The starting design is a helical minibinder of 93 residues, modelled against strands and loops of a cupin domain-containing protein from an Acidobacteriota bacterium. All structures and binding outcomes here are computed, not measured.

Target sequence: MKTMHEGLQLFSIGATQAQITEAYAPVNLAVFDGFAVRLGKFQGEFERWHAHDHEDETFIVLEGAITFQTEIGDFHLTPGQGITIPKGLQHCPRANETGPMPLALILEKVETKRLGDG

Starting binder: SLEEYRRLSVSEVAFLYAEALFDAPPSGDLPAALERYRLLRQAMAERGLAEEAQRAFFEVRREAEKSGMSAAEKKRLFLEKLGFRREAERVQQ

Computed backbone of the complex, before any changes:
Amino acid sequence: MKTMHEGLQLFSIGATQAQITEAYAPVNLAVFDGFAVRLGKFQGEFERWHAHDHEDETFIVLEGAITFQTEIGDFHLTPGQGITIPKGLQHCPRANETGPMPLALILEKVETKRLGDG
Amino acid sequence: SLEEYRRLSVSEVAFLYAEALFDAPPSGDLPAALERYRLLRQAMAERGLAEEAQRAFFEVRREAEKSGMSAAEKKRLFLEKLGFRREAERVQQ
């Protein structure tokens, strides 16, 4: 579990993304009022379809392209596009299997579990 | 509405649920599509089909990844896996 930090925090997306070496292992940029701003890289298909019973998740694509597979459709996002996955909706992100890993911001409550609630 | 879905037969609920899962939502009305999906999912669960439908959904997605499938082909396969062959035959291209 990543350590959570609150208060005055100065961060850099560029500096932080340079430290991310694994897909689907997001790090916190900031935490405020119980929400986290996380930065993550994507590669291949996430390890399982999942849903969050009590949390919405917002993804904002910064680099590359990410497909958000959901039970009601697949959504193909490029930089500058975002999606909010509402609570209860099964989803599974997917990105290119090789090459540069897409990068996205993830905005969610701090307690949101990476693998979902069930 | 959920009350309307409760009056339908299990096979008609399954047919409508297949549409909610595999037809592209109308552009500009994603909230309505999500609500329809949630209500139909609940209607399936009330008929004891929640786990079987979820299993069928993922089986259909696996097959679609291997060979490419239209929305109609996905709906037919989904309904066949749930045992609703007559409804599967009614699915239009």
């Amino acid at each position: 579990m990543k350590t959570m930090h609150e208060g005055l925090q100065l961060f850099s997306i560029g500096a932080t993304q340079a430290q991310i070496t694994e897909a689907y292992a997001p790090v916190n940029l900031a935490v405020f009022d119980g929400f986290a701003v996380r930065l993550g890289k994507f590669q291949g298909e996430f390890e399982r379809w999942h849903a969050h019973d009590h949390e919405d998740e917002t993804f904002i694509v910064l680099e590359g392209a990410i497909t958000f597979q959901t039970e009601i459709g697949d959504f193909h996002l490029t930089p500058g596009q975002g999606i909010t996955i509402p609570k209860g909706l099964q989803h599974c992100p997917r990105a290119n299997e090789t090459g540069p890993m897409p990068l996205a911001l993830i905005l969610e409550k701090v307690e949101t579990k990476r693998l979902g609630d069930g | 509405s959920l009350e309307e879905y409760r009056r339908l037969s299990v096979s008609e609920v399954a047919f409508l649920y297949a549409e909610a899962l595999f037809d592209a939502p109308p552009s500009g009305d994603l909230p309505a599509a999500l609500e329809r999906y949630r209500l139909l999912r609940q209607a399936m669960a009330e008929r004891g089909l929640a786990e079987e439908a979820q299993r069928a959904f993922f089986e259909v997605r696996r097959e679609a990844e291997k060979s490419g499938m239209s929305a109609a082909e996905k709906k037919r396969l989904f309904l066949e896996k749930l045992g609703f062959r007559r409804e599967a035959e009614r699915v239009q291209q």

Binder helix 3 lies across target I72, F75 and the loop from P86 to L89. Helix 4 rests on target W49 and reaches Q69, D74 and R94. Both helices meet target E71, as does L21 of helix 2. Each mutant is made from the current lead, the best binder so far, and compared with it.

Q: What is the expected binding outcome of Y37N/R61T?

A: Probably greatly diminished binding. In helix 3, Y37 hydrogen-bonds to target E71 and lies against E71, I72 and L89. In helix 4, R61 rests on target W49, hydrogen-bonds to Q69 and forms a salt bridge with D74. With both shortened, the binder has no reliable placement, and neither edit can be singled out.

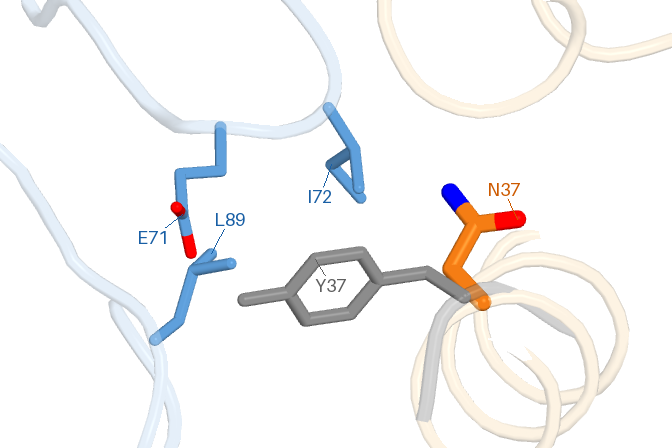
Y37N overlaid on the earlier pose, with the old side chain gray, the new one orange and target E71, I72 and L89 blue. In every panel, a dashed line is a polar contact in that particular model; a bond that most other predictions lack is treated as absent in the text.

Q: Is P25V/F57R a neutral change as far as binding goes?

A: No, it is predicted to be very detrimental. The binder's loop residue P25 only grazes target I72, while F57 in helix 4 sits against target W49 and E71. Losing that aromatic contact is a plausible cause, but the edits come together and the mutant's pose is uncertain.

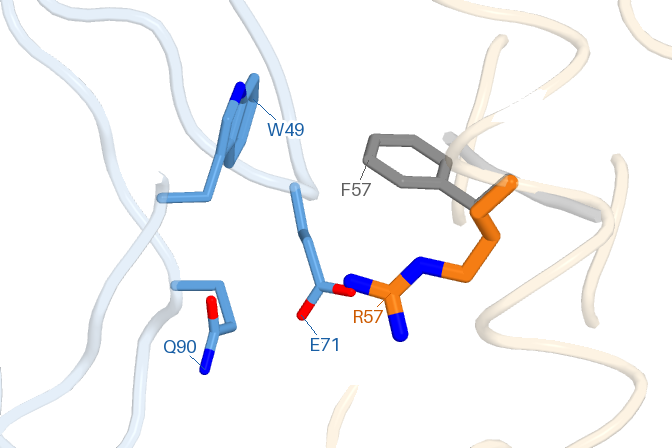
F57R overlaid on the earlier pose, beside target W49, E71 and Q90.

Q: With L16A, does the binder become less sticky toward the target?

A: No, it is modelled as about equally sticky. Neither leucine nor alanine at this helix 2 position keeps contact with the target. The starting design remains the current lead.

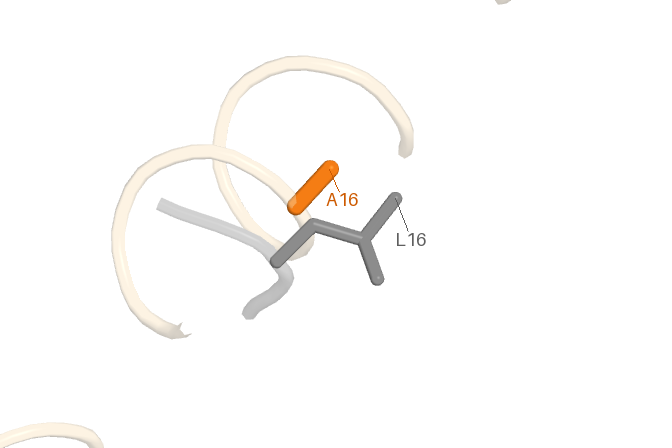
L16A, with no target residue near enough to draw.

Q: What is the expected binding outcome of L34Y/R41S?

A: Probably about unchanged binding. In helix 3, L34 touches target I72 and P86. Tyrosine keeps P86, gives up I72 and hydrogen-bonds to the target's K87 backbone. Serine loses R41's hydrogen bond to the target's G88 backbone, and binder R61 now sits near target R94, a like charge. Gains and losses may cancel, and neither edit is kept.

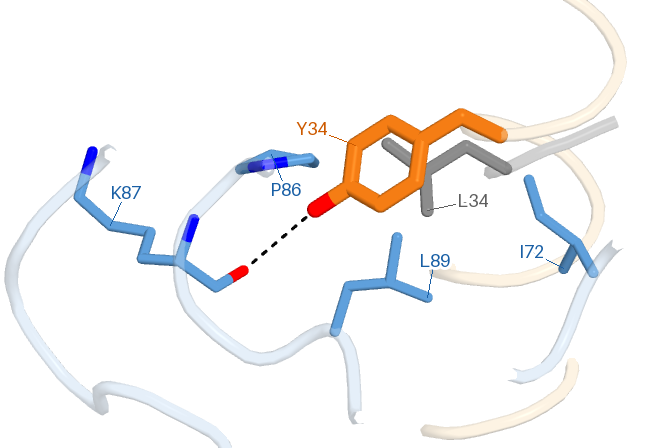
L34Y beside target I72, P86, K87 and L89.

Q: Is R38D/R61T neutral for binding?

A: No, the prediction is far worse, with no dependable pose. R38 in helix 3 only brushes target P86 and K87, whereas R61 engages target W49, Q69 and D74. Both mutants containing R61T fare badly, which casts suspicion on it without isolating it.

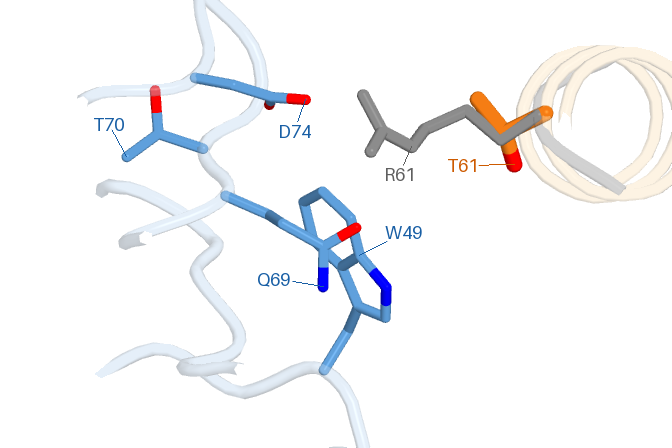
R61T overlaid on the earlier pose, near target W49, Q69, T70 and D74.

Q: Does F57H/F58W make the binder less sticky?

A: Yes, far less sticky in the prediction. Both helix 4 phenylalanines lean on target W49, and F57 also meets target E71. Histidine is more polar and tryptophan bulkier, so either might spoil the fit, but there is no trustworthy pose to check.

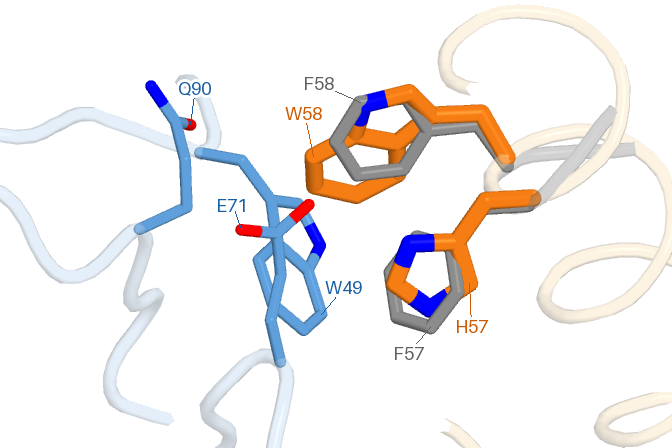
F57H and F58W overlaid on the earlier pose, with target W49, E71 and Q90.

Q: What binding outcome is expected from Y37A?

A: Probably much weaker binding, and the binder cannot be placed with confidence. Alanine removes both the ring that covers target E71, I72 and L89 and the hydroxyl that can bond to E71. This single edit shows that the side chain matters, though not which part.

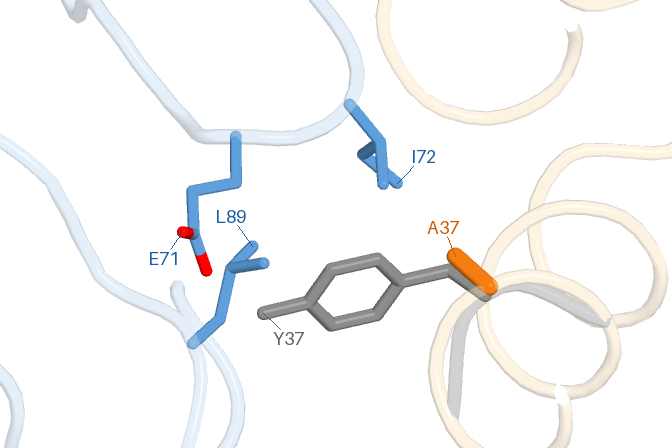
Y37A overlaid on the earlier pose, facing target E71, I72 and L89.

Q: Is L30W a neutral change for binding?

A: No, it is predicted to be beneficial. Leucine at this helix 3 position reaches only target F75, while tryptophan spans F75 and I72. Its broad ring likely covers more of this hydrophobic patch. The L30W mutant becomes the current lead.

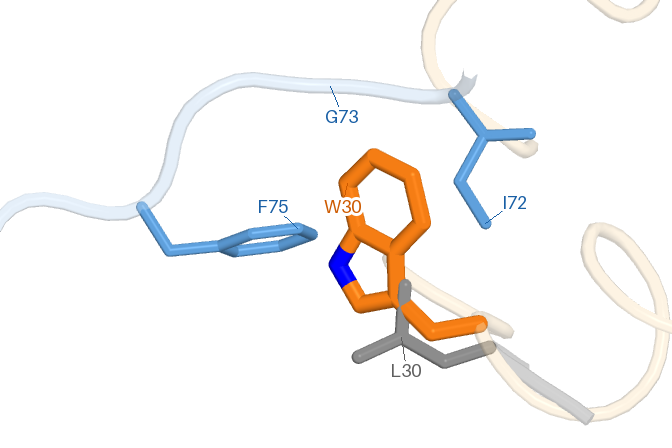
L30W beside target I72, G73 and F75.

Q: With R41N, does the binder become less sticky?

A: Yes, it is computed to be less sticky. Arginine hydrogen-bonds to the backbone of target G88, while the shorter asparagine makes no lasting contact. Serine loses the same bond in L34Y/R41S, where the tyrosine may compensate.

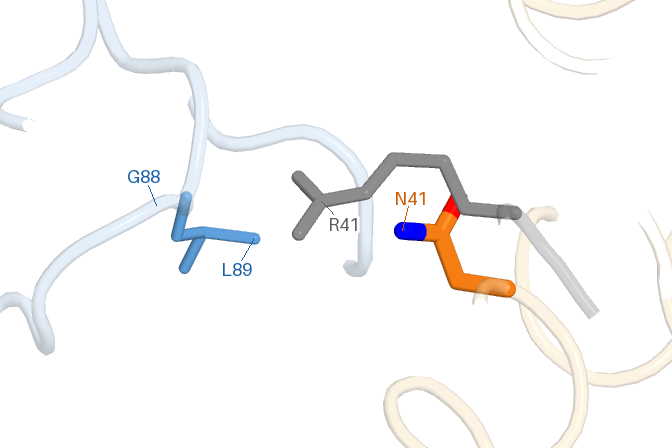
R41N near target G88 and L89.

Q: What is the expected binding outcome of R41E?

A: Probably sharply diminished binding, with no reliable pose. Glutamate cannot donate arginine's hydrogen bond to target G88. Its negative charge may also sit poorly near backbone oxygens and target E71, which could explain a larger loss than with asparagine.

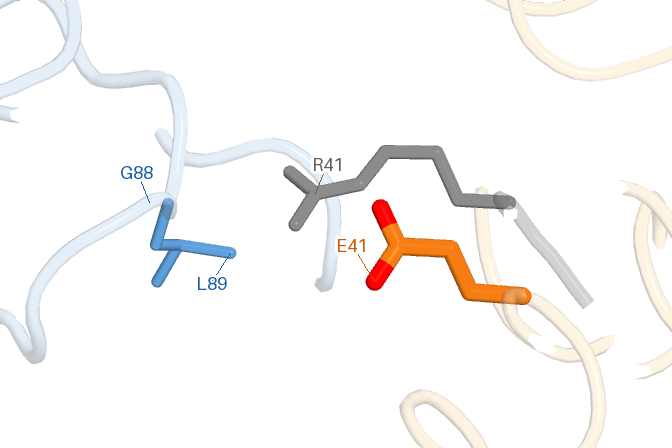
R41E near target G88 and L89.

Q: Is W30R neutral as far as binding goes?

A: No, it is modelled as highly detrimental, and the binder's placement becomes uncertain. Tryptophan lies on target I72 and F75, nonpolar side chains that presumably offer little in return for burying arginine's charge.

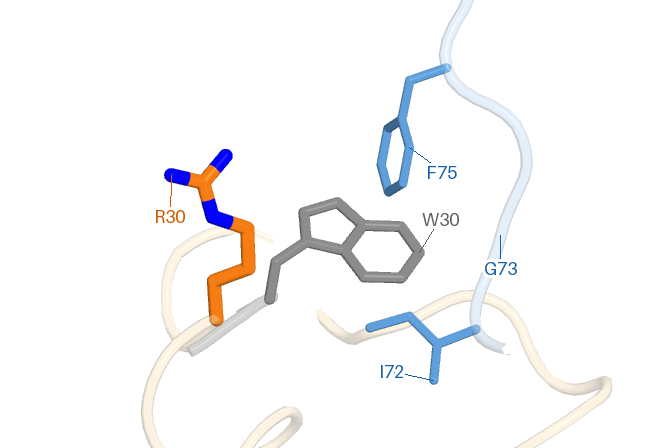
W30R overlaid on the earlier pose, by target I72, G73 and F75.

Q: Does W30P leave the binder less sticky?

A: Yes, it is predicted to be much less sticky. Proline loses the contacts with target I72 and F75 and may also disturb helix 3. A hydrogen bond that the current lead makes from R38 to the target's K87 backbone disappears too. Binder F58 gains contact with target Q90, evidently too little to compensate.

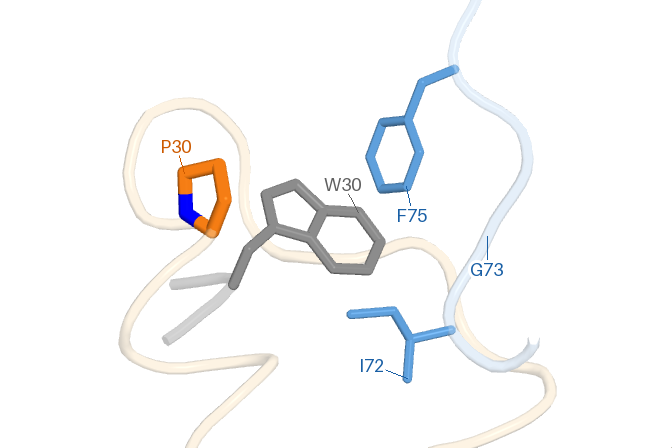
W30P beside target I72, G73 and F75.

Q: What should be expected of binding with L34K?

A: Probably a large loss, and no convincing pose emerges. Leucine nestles against target I72 and P86. Since tyrosine is tolerated here, at least alongside R41S, the likely trouble is lysine's charge on a nonpolar surface.

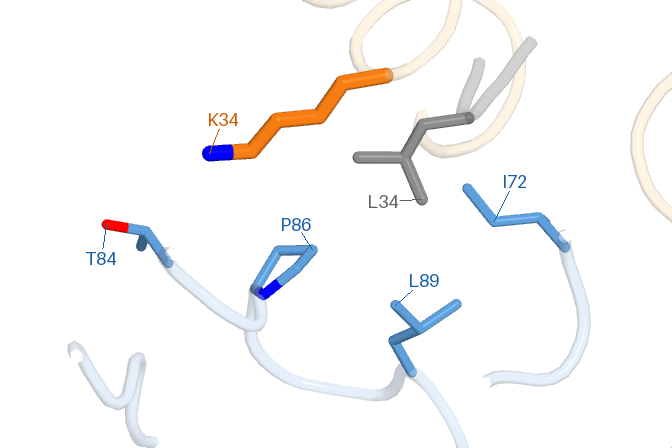
L34K among target I72, T84, P86 and L89.

Q: Is W30L/E65R a neutral change?

A: No, it is computed to be detrimental. Returning to leucine keeps target F75 but gives up I72. In helix 4, E65R trades a salt bridge with target R94 for one with target E45. Binder R38 loses its bond to target K87, while binder F58 gains target Q90. Undoing L30W could explain the decline, so the effect of E65R stays unclear.

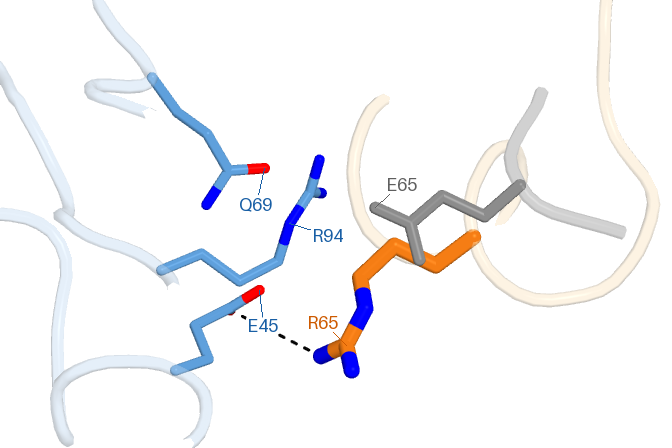
E65R with target E45, Q69 and R94.

Q: With Y37F/Q54K, does the binder become less sticky?

A: No, it is predicted to become stickier. Phenylalanine drops the hydrogen bond to target E71 but still lies against E71, I72 and L89. Set beside Y37A, this suggests that the ring is the important part. In helix 4, Q54 skims target E71 and Q90, and lysine skims only Q90. The contacts do not explain the gain, and neither edit can take sole credit. Both join L30W in the current lead.

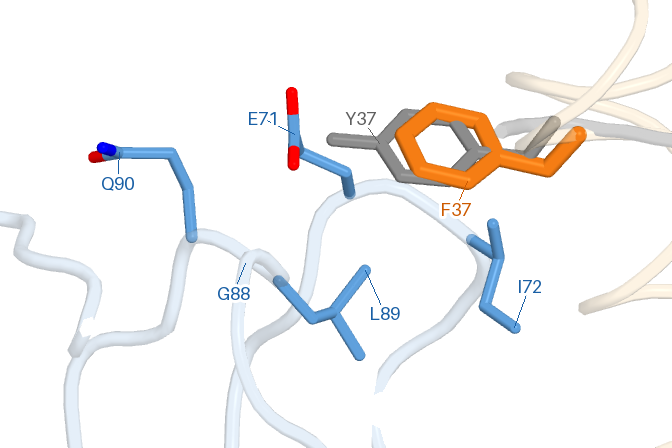
Y37F among target E71, I72, G88, L89 and Q90.

Q: What is the expected binding outcome of W30P in this new background?

A: Probably greatly diminished binding again. Proline gives up tryptophan's hold on target I72 and F75, and Y37F/Q54K does not make up for it. The current lead stands.

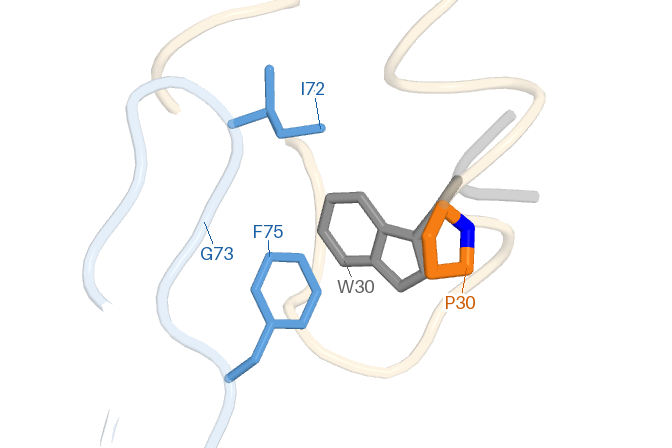
W30P in the Y37F/Q54K background, beside target I72, G73 and F75.

The best design overall carries L30W/Y37F/Q54K. It has a confidently modelled interface and is predicted to bind far better than the starting design.

Final binder: SLEEYRRLSVSEVAFLYAEALFDAPPSGDWPAALERFRLLRQAMAERGLAEEAKRAFFEVRREAEKSGMSAAEKKRLFLEKLGFRREAERVQQ

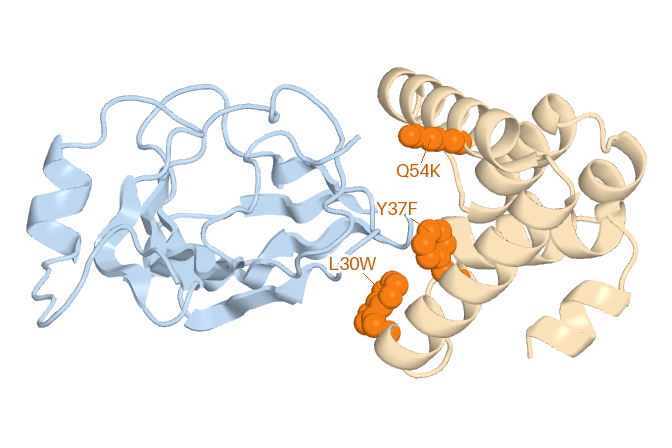
The final complex, with the target pale blue, the binder pale orange and the L30W, Y37F and Q54K side chains as orange spheres.

Against this target, the predictions favor a hydrophobic face on binder helix 3: tryptophan at 30 over target I72 and F75, leucine at 34 against I72 and P86, and an aromatic ring at 37, with no hydroxyl required, against E71, I72 and L89. Beside these, binder R38 and R41 hydrogen-bond to the target backbone at K87 and G88, and in the final design R41 also forms a salt bridge with target E71.

On helix 4, they favor keeping F57 and F58 against target W49, and R61 within reach of target Q69 and D74, though that evidence comes only from paired edits. They argue against arginine or proline at binder position 30, lysine at 34, removal of the ring at 37, and asparagine or especially glutamate at 41.